# Fitting an antibody to a peptidase M15C surface

How can an antibody cover exposed hydrophobic side chains while satisfying the polar and charged groups among them? That is the problem at this mostly helical site on a Peptidase M15C domain-containing protein, where aromatic and aliphatic residues lie beside several carboxylates.

Target: MKLSEKQIIFSKNIASLIVYADMIGIDLTFGDAFRSESQILLNFFGYKVVKGGLFGVKLVKHRKLSKTLKSLHAKRLAVDFNFFVNGELTYDKEKLLELGEFWEGLHPDNKWGGFWKFLDTPHFQMNN

Starting antibody Fv: VH: QVQLQQPGAEVVKPGASVRLSCKASGYTFTSYAINWVKQRPGQGLEWIGNIQPHKGKTNHNEKFKSKATLTADTSSSTAYMQLSSLTSDDSAVYYCARKDYHNFDRDYWGQGTTLTVSS VL: DVQMTQSPASLSVSVGETVTITCRASENIKKLLAWYQQKQGKSPQLLVYAISMLAAGVPSRFSGSGSGTQYSLKINSLQSEDFGSYYCQHDSFLPWTFGSGTKLEIK

Backbone model:
Amino acid sequence: MKLSEKQIIFSKNIASLIVYADMIGIDLTFGDAFRSESQILLNFFGYKVVKGGLFGVKLVKHRKLSKTLKSLHAKRLAVDFNFFVNGELTYDKEKLLELGEFWEGLHPDNKWGGFWKFLDTPHFQMNN
Amino acid sequence: QVQLQQPGAEVVKPGASVRLSCKASGYTFTSYAINWVKQRPGQGLEWIGNIQPHKGKTNHNEKFKSKATLTADTSSSTAYMQLSSLTSDDSAVYYCARKDYHNFDRDYWGQGTTLTVSS
Amino acid sequence: DVQMTQSPASLSVSVGETVTITCRASENIKKLLAWYQQKQGKSPQLLVYAISMLAAGVPSRFSGSGSGTQYSLKINSLQSEDFGSYYCQHDSFLPWTFGSGTKLEIK
């Protein structure tokens, strides 16, 4: 399957997720959807860009934010959300469980970070 | 066009088992769960459970967990429900149904199989 | 484990009348409330989803309303083709729970 065909399926599945979230009383805002290759490298090697230096920007050491150079955000097959229940921000797995089960039931390749050992409840992806 | 095809009738003896079929067409079978619903004569609708065909994952109404076994054959695009240890209480119409989570304004139901458990 | 209590169990009405059928959920079900119409000898047909959204092809004389635990289906100016049974449903992804049904008979 071509990457673009997976991206089309992913986009349609995200639309269904947003509609279902509303139906169960979960308001969403987008976090990261696309992540550039440069940002993936910064996250993996533990750097960030700050203002300063000769050209008005410089790299400084920062904590590693990722253990991989292969991010589904870079392929536009992952998105992060923020969640609001009764107007209150939440990342609580138990409050989001029904949404995560819906996502994984919608397509064989769909994975929700809320089911991972290292919990990542904002994260929804379609495996490549 | 999406269709769920079920046999019209089955007659079986008490104590036996029966396997009801639901043949899907007009869509990608592995992308949608198949739900099973029971309706006794003159009675309401009861959800039995569902199956996600690509994983074979099933979920049951607790009332039917020991009565109904749900399977799917992806090569034939057919979902199956086996009902065991049949009694007269199992005499009913059994529907298979599918939601459309990309077009929430519609769903799809089979015509139903009338099961008669008779001596 | 949501229970759906539907009323009335039956109604005898004339063509042209307006009817209201109610459904009470045992807990807040948000917008996960659907209505089905079932004509004698036929499979159920989706009528309303998400409380108030009409399913494809459903005429505008049908309307759904409600919130929290109390929901209603209204049929304005009843037509002869509207007789049959009506069911509310808690249509979560898992599980489904149906109301006991309302049989609508032409007087």
């Amino acid at each position: 399957m071509k990457l673009s065909e997976k991206q089309i399926i992913f986009s349609k599945n995200i639309a269904s997720l947003i509609v279902y979230a509303d139906m169960i009383g979960i308001d969403l805002t987008f976090g990261d959807a696309f992540r550039s290759e440069s940002q993936i490298l910064l996250n993996f090697f533990g750097y960030k860009v700050v203002k300063g230096g000769l050209f008005g920007v410089k790299l400084v050491k920062h904590r590693k934010l990722s253990k991989t150079l292969k991010s589904l955000h870079a392929k536009r097959l992952a998105v992060d959300f923020n969640f609001f229940v009764n107007g209150e921000l939440t990342y609580d797995k138990e409050k989001l469980l029904e949404l995560g089960e819906f996502w994984e039931g919608l397509h064989p390749d769909n994975k929700w970070g809320g089911f991972w050992k290292f919990l990542d409840t904002p994260h929804f992806q379609m495996n490549n | 066009q999406v269709q769920l095809q079920q046999p019209g009738a089955e007659v079986v003896k008490p104590g036996a088992s029966v396997r009801l079929s639901c043949k899907a067409s007009g869509y990608t079978f592995t992308s949608y769960a198949i739900n099973w619903v029971k309706q006794r004569p003159g009675q309401g609708l009861e959800w039995i459970g569902n199956i996600q065909p690509h994983k074979g994952k099933t979920n049951h109404n607790e009332k039917f967990k020991s009565k109904a076994t749900l399977t799917a054959d992806t090569s034939s695009s057919t979902a199956y429900m086996q009902l065991s240890s049949l009694t007269s209480d199992d005499s009913a119409v059994y529907y298979c149904a599918r939601k459309d989570y990309h077009n929430f304004d519609r769903d799809y139901w089979g015509q139903g199989t009338t099961l008669t458990v008779s001596s | 484990d949501v229970q759906m209590t539907q009323s009335p169990a039956s109604l005898s009405v004339s063509v042209g009348e307006t009817v209201t059928i109610t459904c009470r959920a045992s807990e807040n079900i948000k917008k996960l409330l659907a209505w089905y119409q079932q004509k004698q000898g036929k499979s159920p047909q989706l009528l309303v989803y998400a409380i108030s959204m009409l399913a494809a092809g459903v005429p505008s004389r049908f309307s759904g309303s409600g919130s929290g635990t109390q929901y209603s289906l209204k049929i304005n100016s009843l037509q002869s083709e509207d007789f049959g049974s009506y069911y509310c449903q808690h249509d979560s992804f898992l599980p489904w729970t149906f109301g006991s049904g309302t049989k609508l008979e032409i007087k």

All structures and binding effects here are computed predictions, not laboratory measurements. Residues are numbered sequentially along each chain, not by an antibody scheme. Each candidate is made from the baseline, the best design so far, and replaces it only if predicted to be better.

## Candidate 1: light-chain K31W/F93K

In CDR-L1, K31 forms a salt bridge with target D22, and meets target M23 through packing and a backbone hydrogen bond. In CDR-L3, F93 lies against target Y20, E101, F102 and G105. How does K31W/F93K alter the interaction?

Result: The predicted interaction is greatly diminished.

The antibody cannot be placed reliably, so its new contacts are unknown. Losing a salt bridge and a broad aromatic contact together is a plausible cause.

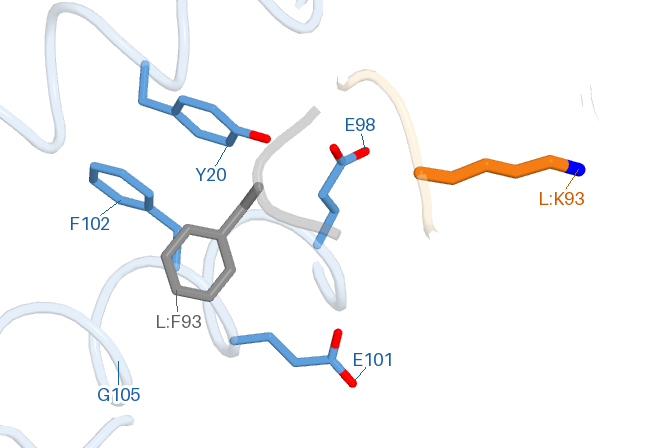
Light-chain F93K overlaid on the baseline pose, with the old side chain gray, the new one orange, and target Y20, E101 and F102 blue. Only one of the repeated predictions is pictured each time, with dashes for its possible hydrogen bonds; the description keeps to bonds found in a majority of the models.

## Candidate 2: heavy-chain S31N/A33P

In CDR-H1, S31 grazes target L106, and A33 has no lasting contact. Is S31N/A33P good or bad for binding?

Result: Good, by prediction. Both changes enter the baseline.

N31 brushes target G105 through P108, and P33 just reaches target G105. The longer side chain may fit better, or proline may stiffen the loop; this pair cannot separate the two.

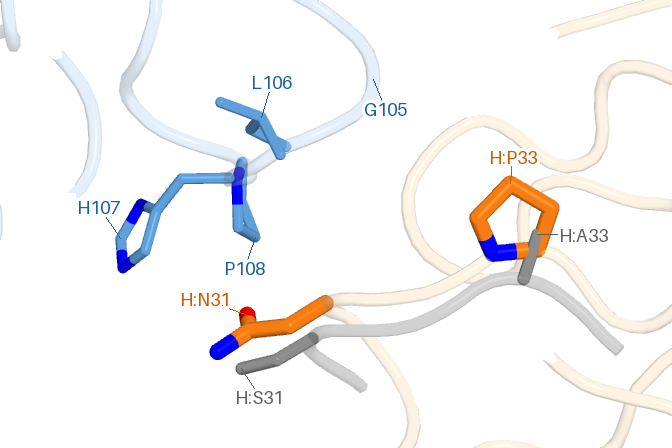
Heavy-chain S31N/A33P beside target G105, L106, H107 and P108.

## Candidate 3: heavy-chain N31Y/F104Y

N31 lightly touches target G105 through P108, while F104 in CDR-H3 rests on target S16, V19 and M23. Does N31Y/F104Y make this a weaker binder?

Result: Yes, it is predicted to be weaker.

Y31 packs against target H107 and P108 and hydrogen-bonds to the former. Y104 bonds to the backbone of target S16, but light-chain L32 loses its packing on target Y20. The added hydrogen bonds may not repay that loss.

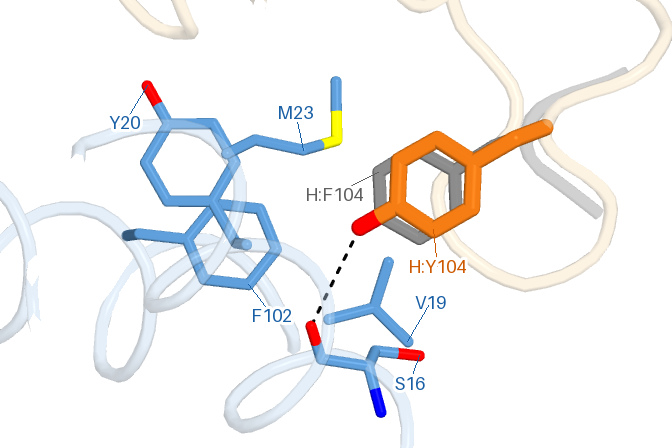
Heavy-chain F104Y with target S16, V19, Y20 and M23.

## Candidate 4: heavy-chain Y32H / light-chain A55G

Neither Y32 in CDR-H1 nor A55 in CDR-L2 touches the target consistently. How does Y32H/A55G change affinity?

Result: It raises predicted affinity, and both changes are kept.

The new residues make no steady contact either, so the contacts do not explain the gain.

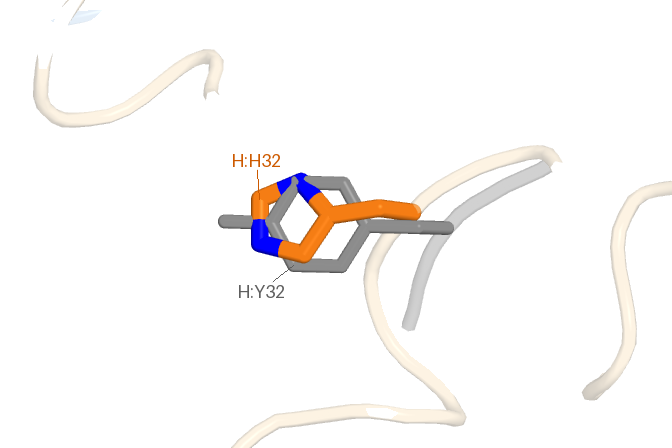
Heavy-chain Y32H, with no target residue near enough to draw.

## Candidate 5: heavy-chain Y101N / light-chain L32N

Y101 in CDR-H3 packs against target F102 and L106, and its backbone hydrogen-bonds to target S16. L32 in CDR-L1 covers target Y20, M23 and I24. Does Y101N/L32N help or harm binding?

Result: It harms predicted binding severely.

No dependable binding arrangement emerges. Small polar amides are probably poor partners for these hydrophobic patches, though either change could dominate.

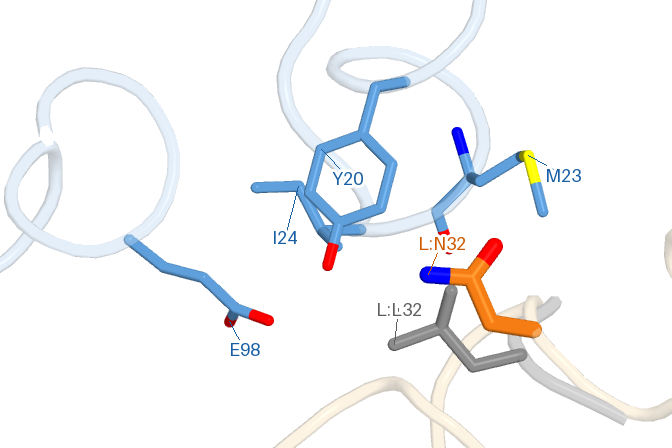
Light-chain L32N overlaid on the baseline pose, with target Y20, M23 and I24.

## Candidate 6: heavy-chain Q52I/F104Y

Q52 in CDR-H2 skims target G105, and F104 sits against target V19 and M23. How does Q52I/F104Y alter the interaction?

Result: The modelled interaction is greatly diminished.

I52 has no steady contact. Y104 again bonds to the backbone of target S16, and light-chain L32 again stops packing on target Y20. The repetition suggests that the hydroxyl disturbs nearby packing, although F104Y is not isolated in either candidate.

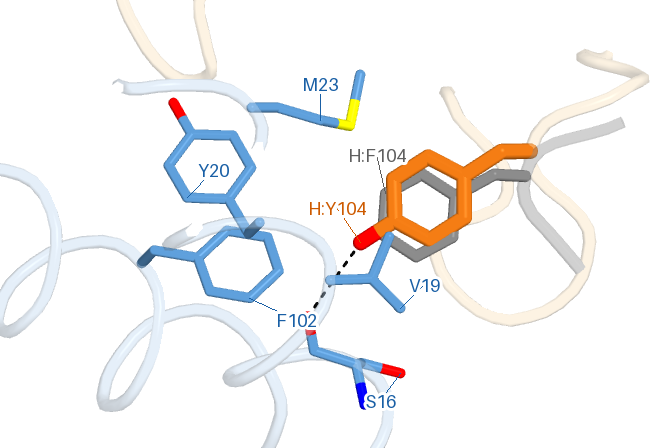
Heavy-chain F104Y among target S16, V19, Y20 and M23.

## Candidate 7: light-chain P95S

P95 in CDR-L3 has no persistent contact with the target. Is P95S good or bad for binding?

Result: Good for predicted binding, so it joins the baseline.

S95 also makes no steady contact, but heavy-chain H102 gains packing on target N13 and a hydrogen bond to target S16. Removing proline's constraint may let the loops settle differently.

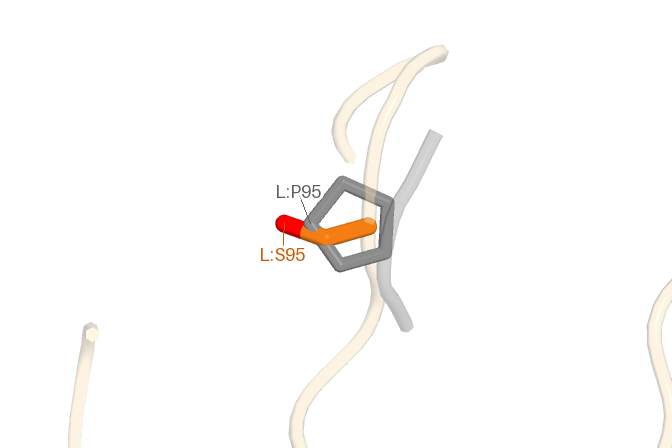
Light-chain P95S, with no target residue within drawing range.

## Candidate 8: heavy-chain N31S

N31 now packs against target L106 and H107. Does restoring serine make this a weaker binder?

Result: No, predicted binding is about the same. The baseline keeps N31.

S31 only grazes the target, and heavy-chain Y101 loses its packing on target L106. Asparagine seems dispensable here, which suggests that A33P may have mattered more in candidate 2.

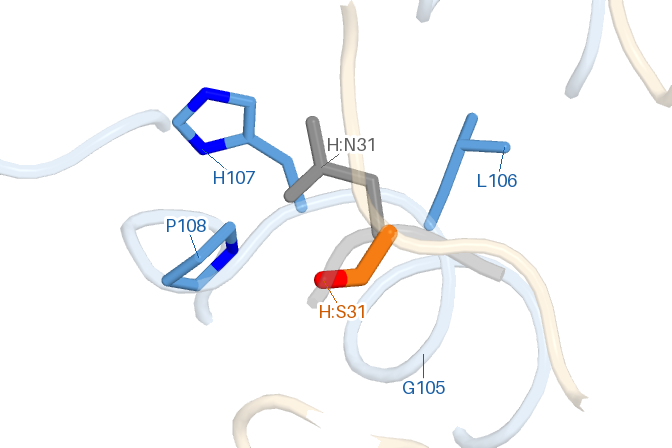
Heavy-chain N31S beside target G105, L106, H107 and P108.

## Candidate 9: heavy-chain T30V / light-chain L32H

T30 in CDR-H1 just reaches target P108, while L32 covers target Y20, M23 and I24. How does T30V/L32H change affinity?

Result: It lowers predicted affinity.

V30 remains marginal. H32 keeps leucine's partners and adds a hydrogen bond to target Y20, but light-chain S92 loses its bond to target E98. Burying a polar ring on this hydrophobic patch may cost more than it returns.

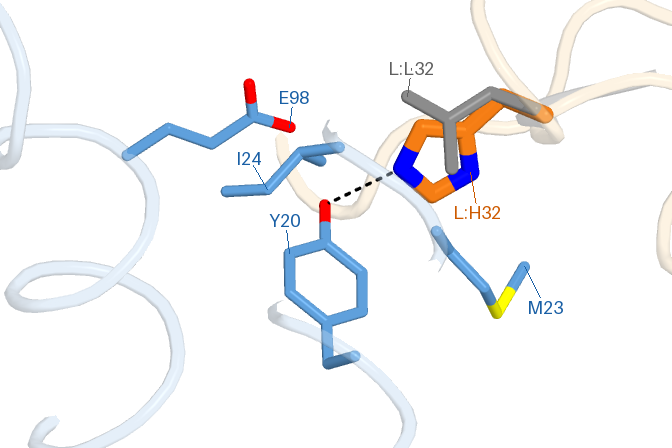
Light-chain L32H with target Y20, M23, I24 and E98.

## Candidate 10: heavy-chain T30S / light-chain F93R

T30 brushes target P108. F93 spans target Y20, E101, F102 and G105, with its backbone bonded to that tyrosine. Does T30S/F93R help or harm binding?

Result: It is predicted to harm binding.

S30 has no lasting contact. R93 keeps the backbone bond but packs only against target F102, and heavy-chain packing on target L106, H107 and P108 thins. Arginine forms no salt bridge despite the nearby acid, so probably nothing offsets the missing ring.

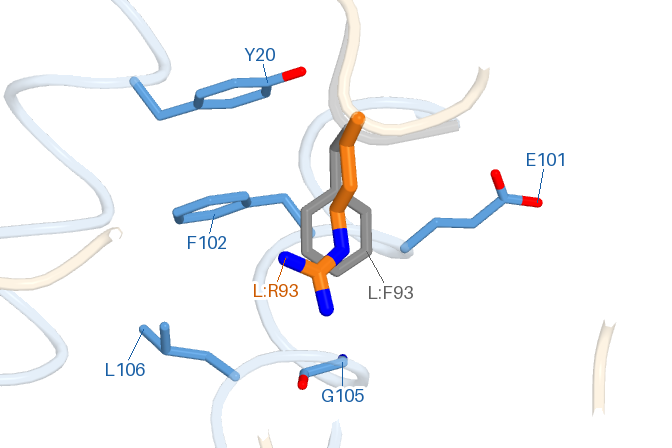
Light-chain F93R with target Y20, E101, F102 and G105.

## Candidate 11: heavy-chain Y101G / light-chain K31R

Y101 rests on target F102 and L106 and bonds to target S16. K31 engages target D22 and M23. How does Y101G/K31R alter the interaction?

Result: The computed interaction is diminished.

R31 reproduces lysine's contacts, salt bridge included. G101 scarcely reaches tyrosine's former partners, and other heavy-chain contacts rearrange. Trading a ring for flexible glycine is the likelier cause.

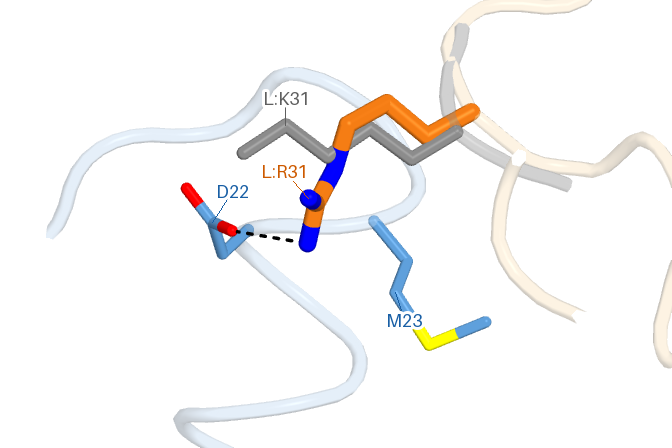
Light-chain K31R with target D22 and M23.

## Candidate 12: heavy-chain Y101W

Y101 meets target F102 and L106 with its side chain, and target S16 with its backbone. Is Y101W good or bad for binding?

Result: Neither, by prediction. The baseline keeps tyrosine.

W101 retains the backbone bond and packs against target Y20 and F102, while peripheral contacts come and go. A larger aromatic ring appears to serve about equally well.

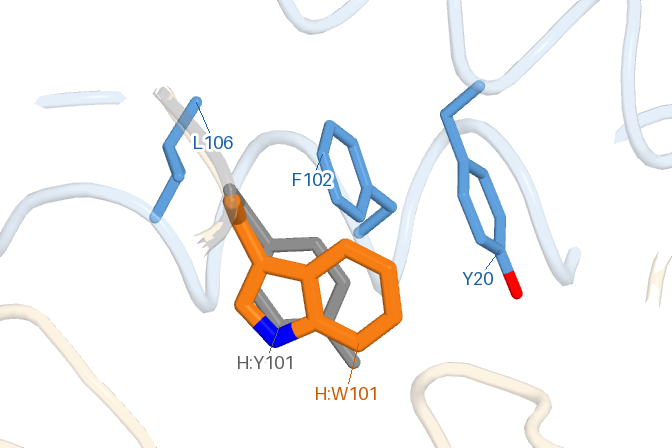
Heavy-chain Y101W with target Y20, F102 and L106.

## Candidate 13: light-chain F93D/L94Y

F93 lies across target Y20, E101, F102 and G105, and its neighbor L94 touches target E101. Does F93D/L94Y make this a weaker binder?

Result: Yes, it is predicted to be far weaker.

Y94 packs against target E98 and E101 and hydrogen-bonds to the latter, but D93 makes only glancing contact. Aspartate probably both sacrifices packing and repels those glutamates.

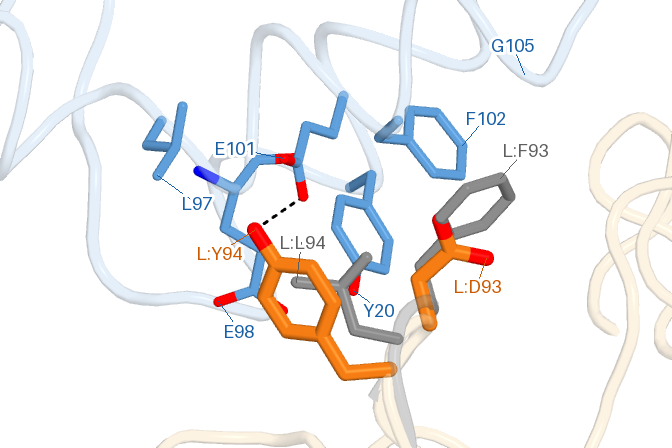
Light-chain F93D/L94Y with target Y20, E98, E101 and F102.

## Candidate 14: heavy-chain Y101I/F104I

Y101 covers target F102 and L106, and F104 covers target S16, V19 and M23. How does Y101I/F104I change affinity?

Result: It is expected to lower affinity.

I101 keeps the backbone bond and target L106 but loses target F102. I104 hardly reaches target V19 and M23. Hydrophobicity alone seems insufficient without a ring's reach and flat face.

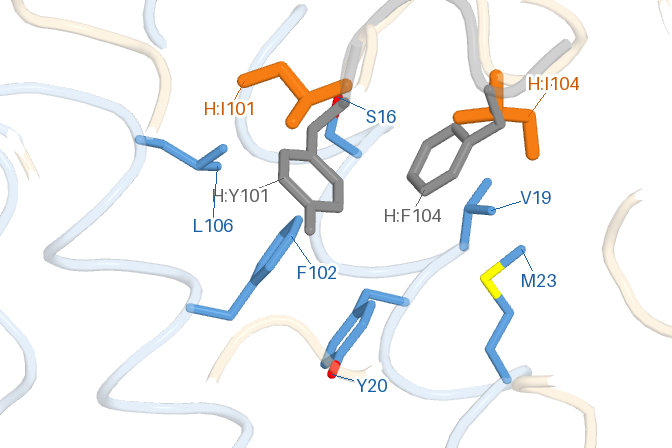
Heavy-chain Y101I/F104I with target V19, M23, F102 and L106.

## Candidate 15: heavy-chain H102S / light-chain S92Y

H102 in CDR-H3 packs against target K12 and N13 and hydrogen-bonds to target N13 and S16. S92 in CDR-L3 bonds to target E98. Does H102S/S92Y help or harm binding?

Result: It harms modelled binding.

S102 only skims target S16, and Y92 packs against target E98 without bonding to it. CDR-H3 gains packing on target Y20, apparently too little to replace the lost hydrogen bonds.

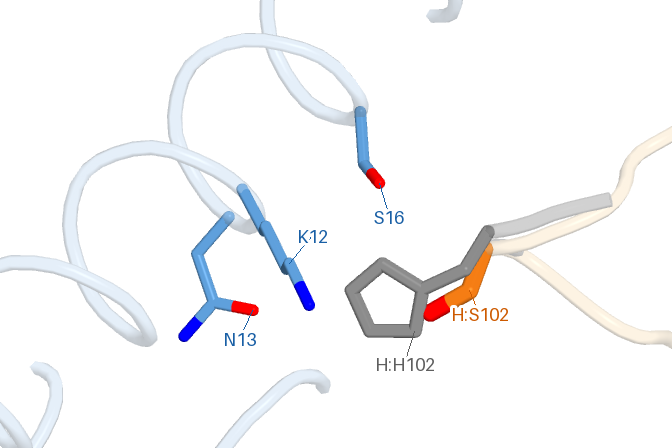
Heavy-chain H102S with target K12, N13 and S16.

## Heavy-chain S31N/Y32H/A33P with light-chain A55G/P95S

Candidate 7, which carries these changes, is the best overall and is predicted to bind far better than the start.

Its sequence: VH: QVQLQQPGAEVVKPGASVRLSCKASGYTFTNHPINWVKQRPGQGLEWIGNIQPHKGKTNHNEKFKSKATLTADTSSSTAYMQLSSLTSDDSAVYYCARKDYHNFDRDYWGQGTTLTVSS VL: DVQMTQSPASLSVSVGETVTITCRASENIKKLLAWYQQKQGKSPQLLVYAISMLGAGVPSRFSGSGSGTQYSLKINSLQSEDFGSYYCQHDSFLSWTFGSGTKLEIK

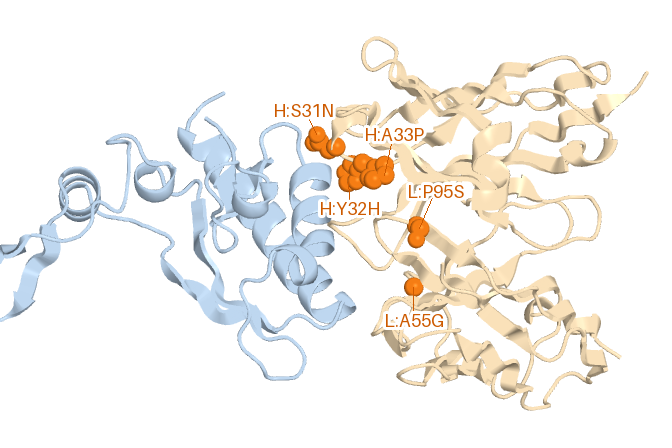
The whole complex, with the target pale blue, the antibody pale orange and the changed side chains as orange spheres.

## What this target wants

The predictions favor aromatic rings at heavy-chain 101 (tyrosine or tryptophan), heavy-chain 104 and light-chain 93 (phenylalanine at both), with leucine at light-chain 32. Together these cover target V19, Y20, M23, I24, F102 and L106.

Around that core, they favor keeping polar partners: a positive charge at light-chain 31 for target D22, heavy-chain H102 for target N13 and S16, and light-chain S92 for target E98. Heavy-chain K55 and K57 also form modelled salt bridges with target E104 and E101, respectively, though neither is varied.

The predicted gains come from loop positions with little or no initial contact. In the core, the predictions argue against smaller, polar or charged replacements, especially an acid near the target's glutamates, and against gaining a hydrogen bond at the expense of packing. Most of that evidence comes from paired changes, so each position's share remains an inference.